The starting design is a 63-residue minibinder with three helices, modeled against 60S ribosomal protein L18a, a component of the large ribosomal subunit.

Target sequence: MPAIHQYQVVGRKAPTESDPNPPAFRMKLFAPNEVLAKSRFWYFLHQMKKMKKTTGEILCLNELREKNKRIVKNYGVWIRYNSRSGTHNMYKEYRDVTLCGAVEQMYAELAGRHRARPRSIQIMRTAILAAKDCKKPNTLQYHDSAIKFPLSHRVPRPANKNQRTVFKASRPTTFRN

Starting binder sequence: SYEDMSTKELTEKFKEYVELKGLNKEVVDKVLNNEEMDGEEFISAHEYFEDAFFAFLEWLEQQ

This is the structural model for those sequences.
């Protein structure tokens, strides 16, 4: 799977003499590059207006980047995907440092579980979730404040130099919290 | 790698891929040029285009 980027695309129906100032549409999309972002923009716009026979122009295309890649966030993703048995709506949660990374996890999961191609998957909405708003087990497990990590065992340094080499077999070696 | 390619460069290499693999150049050009199509043709053309472009990107990674 190619690396996914997020784009904001603005486009409209090409102006004509009868309609010189058509309305503009804005969409946030996920695609590997600008070429596919443009294609997906027209594809989804056409599906919303079904059977529209038009040409259009792209007014703006910008890549949207993650504000802070250093913190892990919980992402909610609302998905519509087409299968052989019909159209399905799903809600998934992913924990990642970027939204694009969360979307990549989503594509990999759906490819494995449902054999869904990226073309058949439509992302309807995304959101950053607070811990209280998460609903799925894969995100909820990280909210346990009692999660224990292996604690480093550190033997305190002796108070003076003469004690550093003294071994006491009866001295307890204890894990400290 | 192709991540550093401009949109123009990537588009030109994709056109070469289409000819190399004997894909439907007419459909690809209609999508690239944003040519007018009826509703059913429009949907199938963009689906074809997306599938072909993903295959092209995988092919590039193997180069």
């Amino acid at each position: 799977m190619p690396a996914i980027h997020q784009y904001q695309v603005v486009g409209r129906k090409a102006p004509t003499e009868s309609d010189p100032n058509p309305p503009a549409f804005r969409m946030k999309l996920f695609a590997p590059n600008e070429v596919l972002a443009k294609s997906r923009f027209w594809y989804f716009l056409h599906q919303m207006k079904k059977m529209k026979k038009t040409t259009g122009e792209i007014l703006c295309l910008n890549e949207l980047r993650e504000k802070n890649k250093r913190i892990v966030k919980n992402y909610g993703v609302w998905i519509r995907y087409n299968s052989r048995s019909g159209t399905h709506n799903m809600y998934k949660e992913y924990r990642d440092v970027t939204l694009c990374g969360a979307v990549e996890q989503m594509y990999a999961e759906l490819a494995g579980r449902h054999r869904a191609r990226p073309r058949s998957i439509q992302i309807m909405r995304t959101a950053i979730l607070a811990a209280k708003d998460c609903k799925k087990p894969n995100t909820l497990q990280y909210h346990d404040s009692a999660i224990k990590f292996p604690l480093s065992h550190r033997v305190p340094r002796p108070a003076n130099k003469n004690q550093r080499t003294v071994f006491k077999a009866s001295r307890p070696t204890t894990f400290r919290n | 790698s192709y991540e550093d390619m401009s949109t123009k460069e990537l588009t030109e290499k994709f056109k070469e891929y289409v000819e190399l693999k004997g894909l439907n150049k007419e459909v690809v050009d209609k999508v690239l040029n944003n040519e007018e199509m009826d509703g059913e043709e429009f949907i199938s053309a963009h689906e074809y285009f997306e599938d072909a472009f993903f295959a092209f990107l995988e092919w590039l990674e193997q180069q």

Binder helix 3 lies along the target helix that bears V35, L36, S39, R40, W42, Y43 and H46. At one end, binder F42 and I43 meet target H46. In the middle, binder H46 hydrogen-bonds to target S39, while binder E47, E50 and D51 form salt bridges with target R40 or R119. Binder F49, F53, F54 and L57 cover a largely nonpolar surface that includes target P2, P32, V35, L36 and P118. Further contacts come from T7 and L10 in binder helix 1 and from N34 and E36 in the loop before helix 3.

All structures here are computed, and the effects on binding are predictions that no experiment has tested. Each round mutates the parent, meaning the best binder so far.

## Round 1: H46E

H46E ranks level with the parent. Binder H46 lies against target S39 and Y43 and hydrogen-bonds to both the side chain and the backbone of the serine. Glutamate keeps the side-chain bond and the tyrosine contact but gives up the backbone bond. Nearby, binder E50 trades some packing for a salt bridge to target R119, so gains and losses may cancel. The parent is retained.

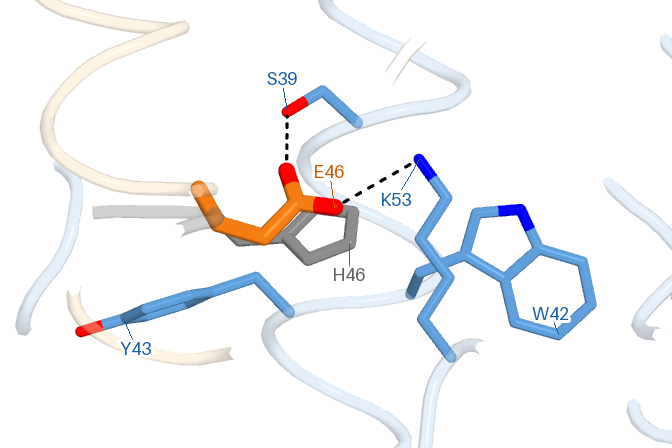
Binder H46E, with the old side chain in gray, the new one in orange, and target S39, W42, Y43 and K53 in blue. Each close-up shows one of several predicted models, with close polar atoms joined by dashes; a bond that most other predictions lack is treated as absent in the text.

## Round 2: N34E/F54E

The score does not separate N34E/F54E from the parent, which stays in place. The binder loop loses its hydrogen bond to the backbone of target G56. In helix 3, the ring that covered target M1, P2, P32, L36 and P118 gives way to a glutamate that only grazes L36. New contacts, including a hydrogen bond from binder E50 to target S39, may compensate, but they do not clearly explain why such losses are tolerated.

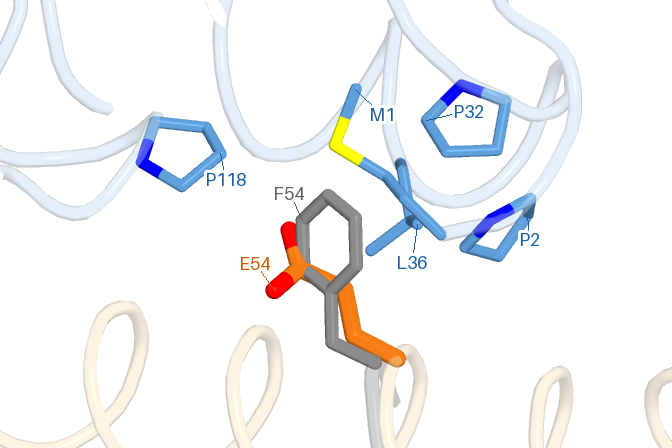
Binder F54E beside target M1, P2, P32, L36 and P118.

## Round 3: T7I

T7I ranks lower than the parent and is dropped. Threonine in binder helix 1 hydrogen-bonds to target E34. Isoleucine still touches that glutamate but has no hydroxyl to offer it, and binder F53 also loses contact with target N33. Replacing a carboxylate's polar partner with hydrocarbon is the likely cost.

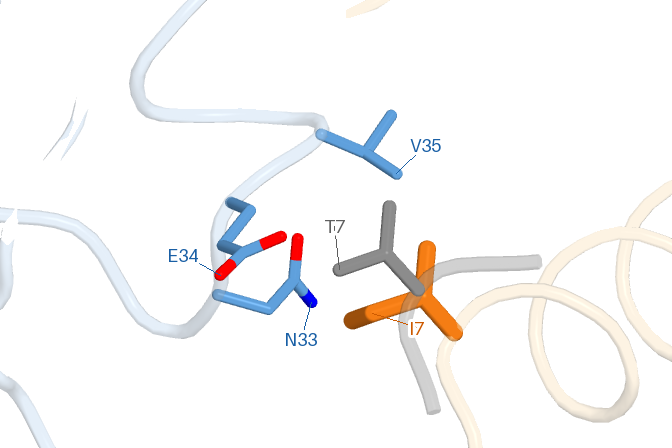
Binder T7I with target N33, E34 and V35.

## Round 4: E36Q

E36Q leaves the ranking essentially unchanged and is not kept. The binder's loop glutamate rests against target T54, whereas glutamine only brushes target K53 and T54. Neither the negative charge nor this contact appears to matter much in this parent.

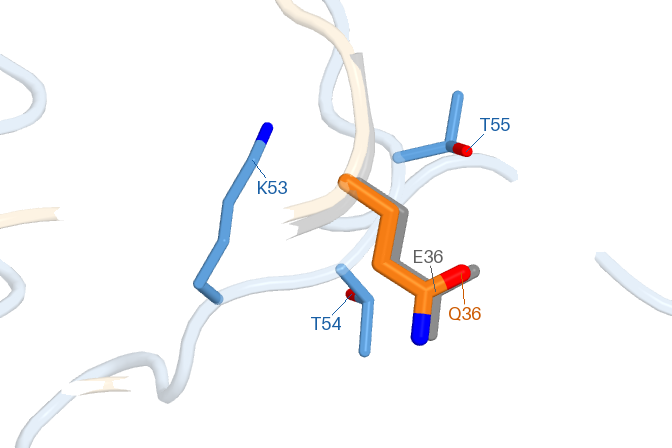
Binder E36Q near target K53, T54 and T55.

## Round 5: I43D/F54Y

I43D/F54Y is superior by the score and becomes the parent. Near the start of binder helix 3, isoleucine simply leaned on target H46; aspartate hydrogen-bonds to it and also lies against target Y43. Tyrosine at binder position 54 preserves the ring's contacts with target P2, P32, L36 and P118, though not with M1. Hydrogen bonds also appear from binder N34 to the backbone of target T54 and from binder E50 to target S39. Added polar bonding with little loss of packing could explain the gain, which cannot be assigned to either mutation alone.

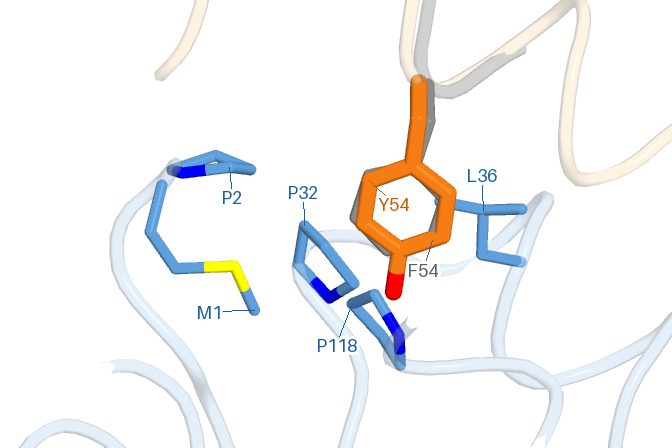
Binder F54Y among target M1, P2, P32, L36 and P118.

## Round 6: E3H/L32W

With E3H/L32W the design ranks far lower, and both mutations are discarded. Binder position 3, near the N terminus, has only glancing contact before and after. In helix 2, tryptophan presses against target V35, which leucine scarcely reached. Meanwhile binder N34, E36 and F42 lose contacts with target T54 or T55. The bulky indole may shift the neighboring binder loop, although the pair is not separated and these changes seem modest for so large a fall.

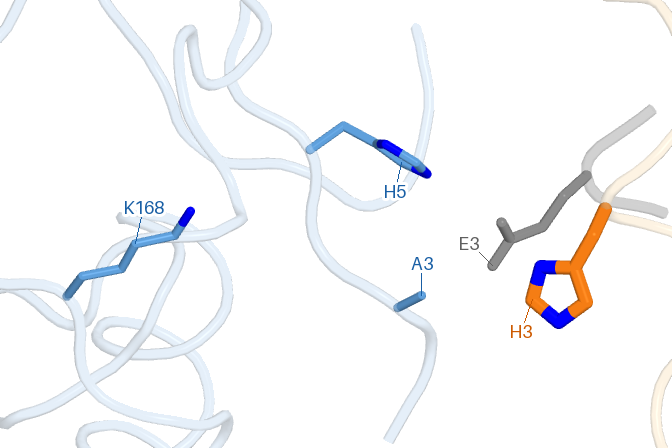
Binder E3H with target A3, H5 and K168.

## Round 7: H46L/E58L

H46L/E58L ranks about the same as the parent and is not adopted. Leucine at binder position 46 cannot hydrogen-bond to target S39, but it keeps the contact with target Y43 and adds one with W42. This nonpolar packing may offset the lost bonds, which include that from binder E47 to target Y43. Binder position 58, late in helix 3, has no lasting contact as either residue.

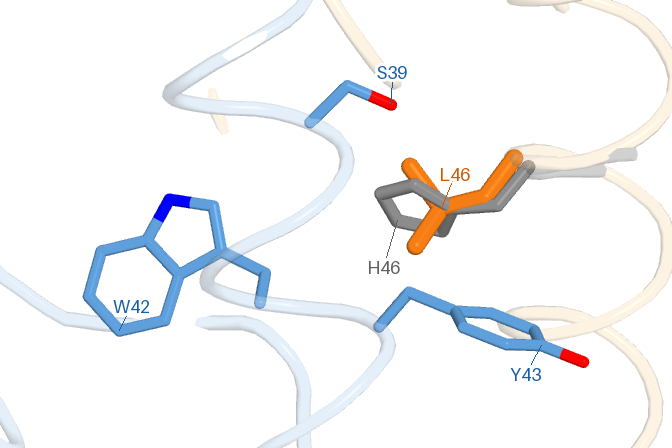
Binder H46L beside target S39, W42 and Y43.

## Round 8: F49Q/L57S

F49Q/L57S is far inferior by the score, so the parent stands. Binder F49 had rested on target V35 and S39, and binder L57 on target P2 and P32. The variant cannot be placed reliably on the target, leaving its contacts unknown. Making both helix 3 residues polar plausibly removes hydrophobic surface needed to seat the helix, though either mutation could dominate.

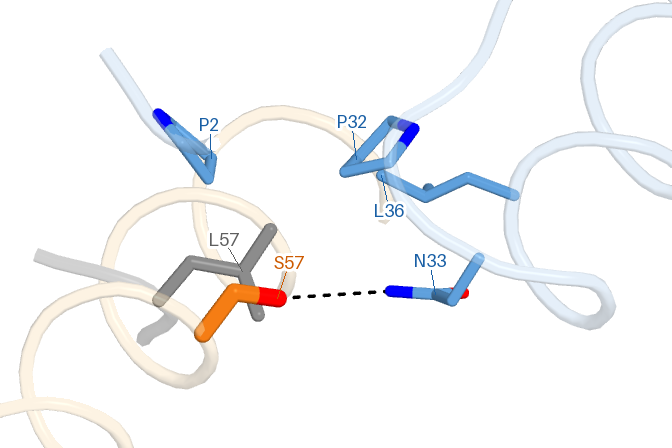
Binder L57S with target P2, P32, N33 and L36.

## Round 9: L10F/Y54R

The pair L10F/Y54R ranks far lower and is rejected. In binder helix 1, phenylalanine makes less contact with target N33 than leucine did, despite its size. Arginine at binder position 54 still meets target P118 but leaves P2, P32 and L36, and binder E50 loses its hydrogen bond to target S39. A positive charge near target R40 may add repulsion to the lost packing, but each mutation's share is unresolved.

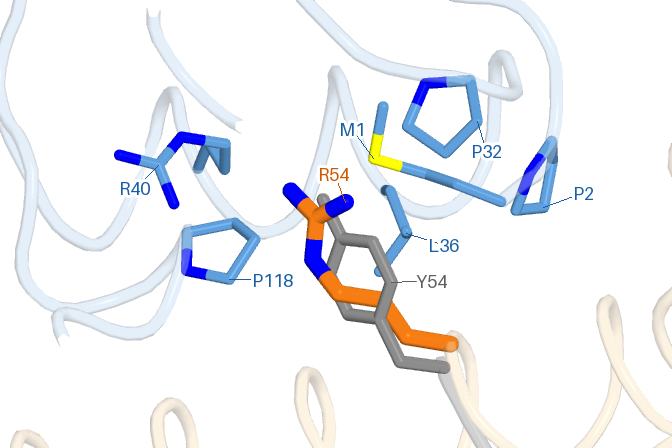
Binder Y54R with target M1, P2, P32, L36, R40 and P118.

## Round 10: D29Q

D29Q makes no appreciable difference to the rank, and the parent is kept. Neither side chain at this position in binder helix 2 engages the target consistently. Some contacts lapse elsewhere, including those of binder N34 with target T54 and binder E36 with target T55. These also disappear in round 6, so their loss alone is unlikely to explain that result.

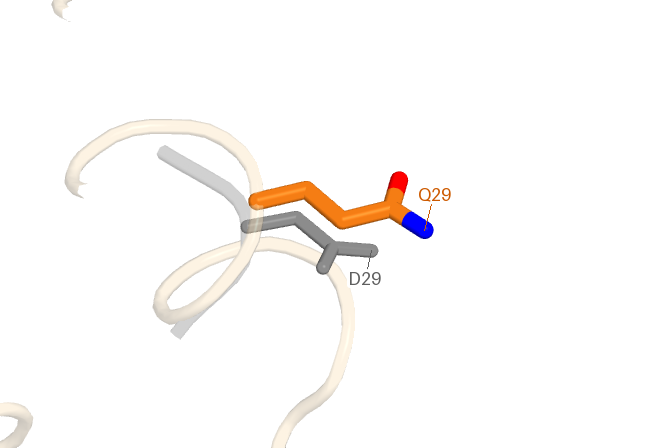
Binder D29Q, with no target residue near enough to be drawn.

## Round 11: F53M

F53M ranks higher and is carried forward. Methionine in binder helix 3 retains the ring's contacts with target V35 and L36 while releasing N33. Around it, binder F49 reaches target L36, binder H46 regains its bond to the backbone of target S39, and binder E3 bonds to target H5, although binder E50 loses its bond to target S39. The gain belongs to this single mutation. A flexible nonpolar chain may fit the branched valine and leucine better than a rigid ring, letting its neighbors settle.

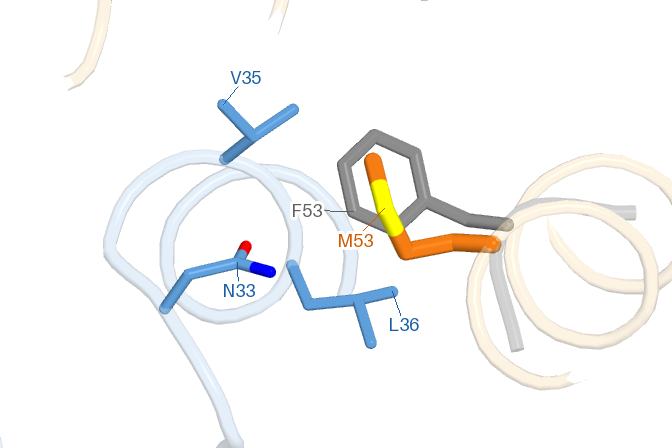
Binder F53M beside target N33, V35 and L36.

## Round 12: F49N/E50I

By the score, F49N/E50I is far inferior to the new parent and is set aside. Binder F49 had covered target V35, L36 and S39, while binder E50 formed a salt bridge with target R40 and a hydrogen bond to the backbone of R119. No dependable binding geometry emerges for the variant. The pair probably mismatches both sites, offering an amide to a nonpolar patch and hydrocarbon to an arginine. As in round 8, F49 is replaced together with another residue, so its own contribution is not isolated.

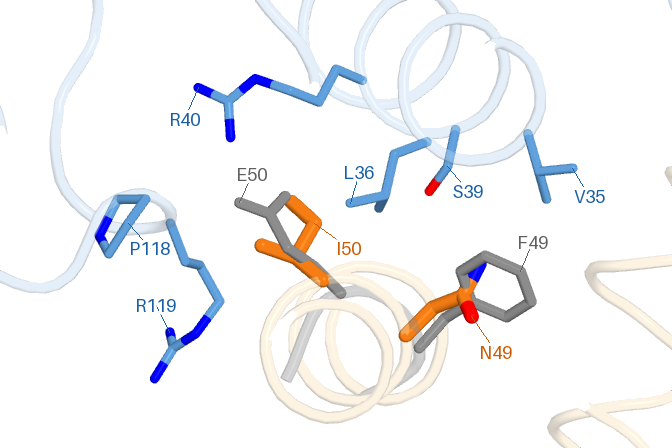
Binder F49N/E50I laid onto the parent's pose, with target V35, L36, S39, R40, P118 and R119.

## Round 13: H46E

H46E, made in the current parent, ranks lower and is not kept. Glutamate holds a hydrogen bond to target S39 and gains a salt bridge to target K53, but loses the histidine's backbone bond and its packing against target S39 and Y43. Binder V31 and E36 make new bonds in the target's K52 to T54 stretch, while binder N34, F49 and E50 lose contacts. The new attractions may draw the binder away from a better seating. The same mutation is neutral in round 1, where contact with target Y43 survives, so its effect depends on the surrounding sequence.

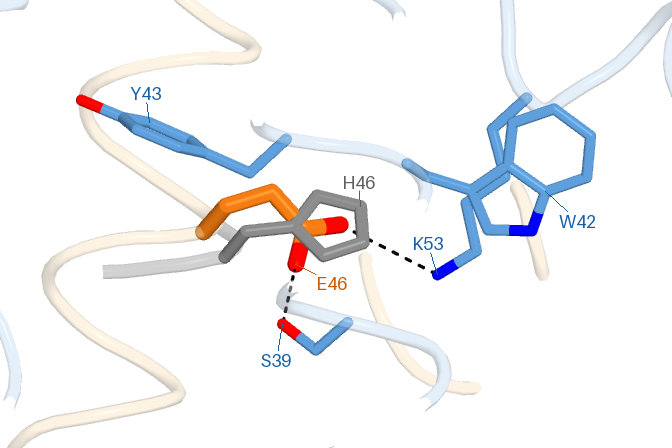
Binder H46E with target S39, W42, Y43 and K53.

## Round 14: Y54E

Y54E is inferior by the score, and tyrosine stays. Glutamate forms a salt bridge with target R40 but abandons target P2, P32, L36 and P118. Binder E47 and E50 also lose polar interactions with target R119. The new ion pair apparently does not repay these losses. Glutamate here is tolerated in round 2, alongside N34E and in place of phenylalanine, so the advantage of a ring also seems to depend on context.

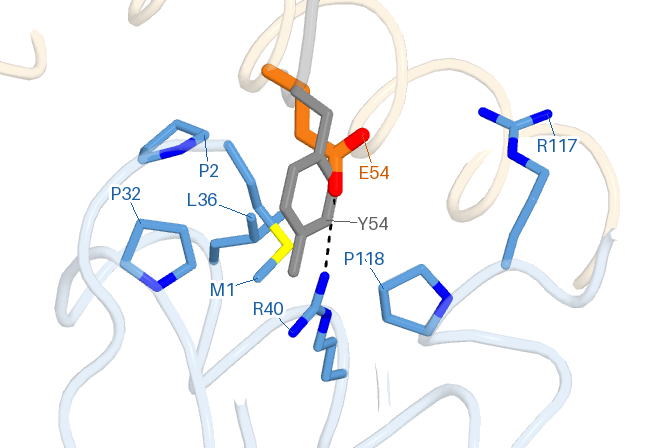
Binder Y54E among target M1, P2, P32, L36, R40, R117 and P118.

## Round 15: F42M/D43Y

F42M/D43Y ranks higher, and both mutations enter the parent. Methionine at binder position 42 keeps contact with target W42 and H46 but not with Y43 or T54. Tyrosine at binder position 43 lies across target Y43, H46 and Q47. The aspartate's hydrogen bond to target H46 is gone, but the backbone of binder G39 now bonds to that histidine. A slimmer residue beside a broader one may suit this aromatic surface, though only the combination is tested.

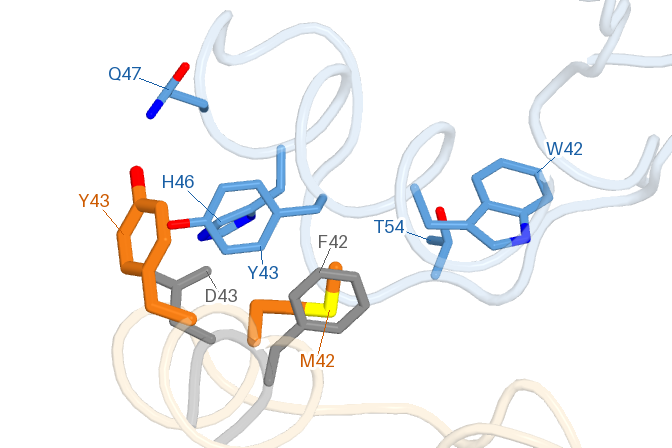
Binder F42M/D43Y with target W42, Y43, H46, Q47 and T54.

## Round 16: E3Y/E47G

The E3Y/E47G variant ranks lower and is dropped. Tyrosine at binder position 3 exchanges a hydrogen bond to target H5 for contact with target A3. Glycine at binder position 47 removes the hydrogen bond to target Y43, the salt bridge to target R119 and nearly all packing against them. Since glycine also tends to destabilize helices, E47G is the likelier cause, although this round alone cannot establish that.

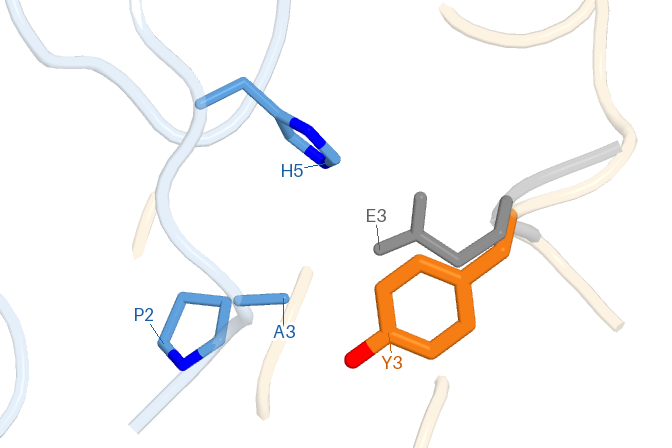
Binder E3Y near target P2, A3 and H5.

## Round 17: M42T

M42T is inferior to the parent by the score, so methionine remains. Threonine still touches target H46 but no longer reaches target W42, and the bond from the binder G39 backbone to target H46 disappears. A short, β-branched side chain is probably too small to span both rings, and it is also less favorable in a helix.

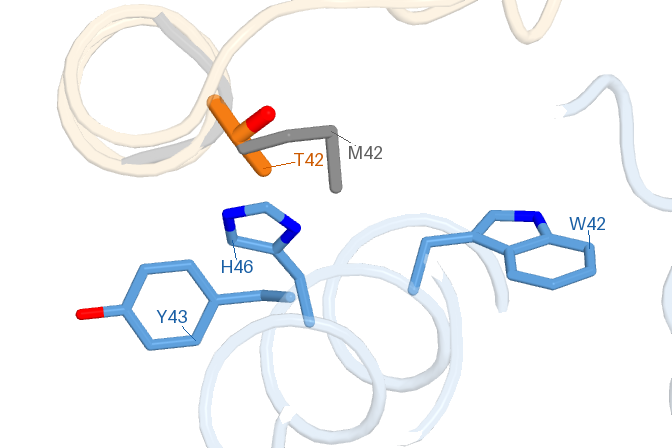
Binder M42T beside target W42, Y43 and H46.

## Round 18: E36W/E61R

Combining E36W/E61R gives a design that ranks lower and is not retained. In the binder loop, glutamate touched target K53, whereas tryptophan spreads over target H46, K52, K53 and T54. At the end of helix 3, arginine loses the faint contact of binder E61 with target M1 and P2. Binder E3 also loses its bond to target H5, and binder E50 its packing against target R119. Both mutations remove negative charge from a binder facing a basic target, which may outweigh the tryptophan's larger footprint.

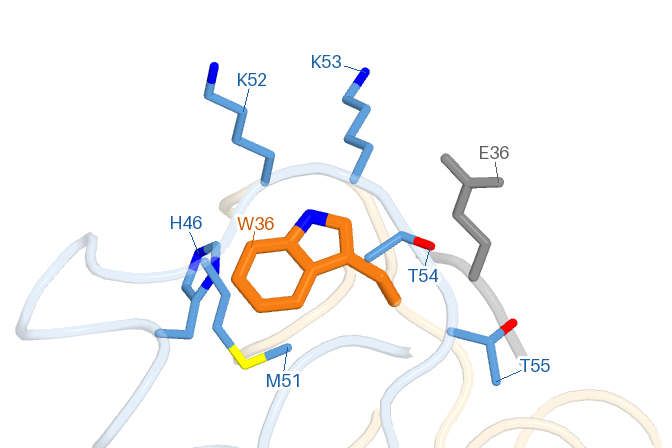
Binder E36W with target H46, M51, K52, K53, T54 and T55.

## Round 19: E3Y

On its own, E3Y ranks on a par with the parent, which is retained. The hydrogen bond to target H5 is lost and tyrosine finds no stable partner, so that bond appears dispensable. Because the parent is the same as in round 16, this result points to E47G as the main source of the decline there.

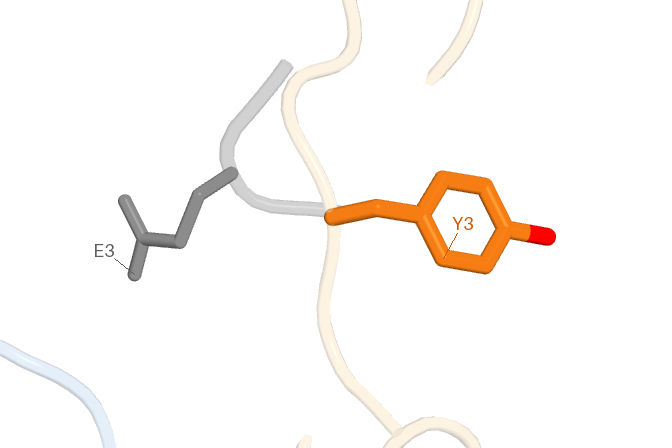
Binder E3Y, with the old binder laid onto the new pose and no target residue near enough to be drawn.

## The final design

The best design overall is the one from round 15. It carries F42M/I43Y/F53M/F54Y relative to the start, with position 43 passing through aspartate on the way. It ranks far higher than the starting design, and its interface is predicted with confidence. Every retained mutation lies in helix 3.

Final binder sequence: SYEDMSTKELTEKFKEYVELKGLNKEVVDKVLNNEEMDGEEMYSAHEYFEDAMYAFLEWLEQQ

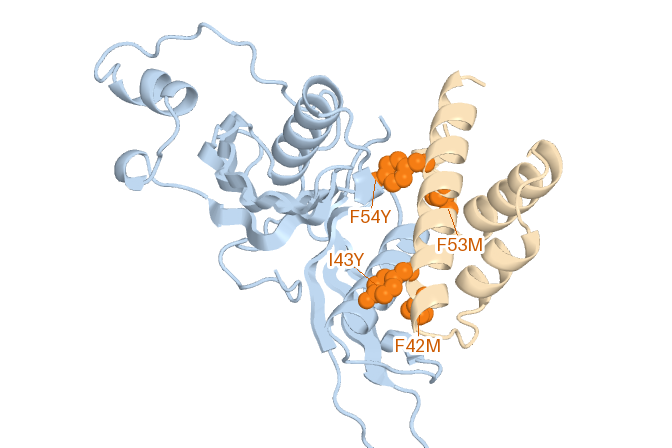
The final complex, with the target in pale blue, the binder in pale orange and the side chains that differ from the start as orange spheres.

## What the predictions favor

The predictions favor an interface carried by binder helix 3, with nonpolar packing on either side of an acidic middle. Against target W42, Y43, H46 and Q47, they favor methionine at binder position 42 paired with tyrosine at 43. Against target V35, L36 and the nearby prolines, they favor flexible methionine at binder position 53 and an aromatic ring at 54. Binder F49 and L57 appear best kept hydrophobic, although that evidence comes only from paired mutations.

Acidic residues at binder positions 47, 50 and 51 complement target R40, R117 and R119; the support is clearest for E47, and D51 is never varied. Histidine at binder position 46 offers both hydrogen bonding to target S39 and aromatic packing, though leucine is tolerated in an earlier parent. Outside helix 3, binder position 7 favors a hydrogen-bond donor for target E34, while positions 3, 29 and 58 each accept at least one substitution.

The changes to avoid are polar replacements on the hydrophobic face, short side chains at binder positions 42 and 47, and, in the later parents, glutamate at 46 or 54. Added arginines and bulky aromatics at binder positions 10, 32 or 36 also warrant caution, since they occur only in lower-ranking pairs. An extra salt bridge or a broader contact does not by itself improve predicted binding when existing interactions are lost in exchange.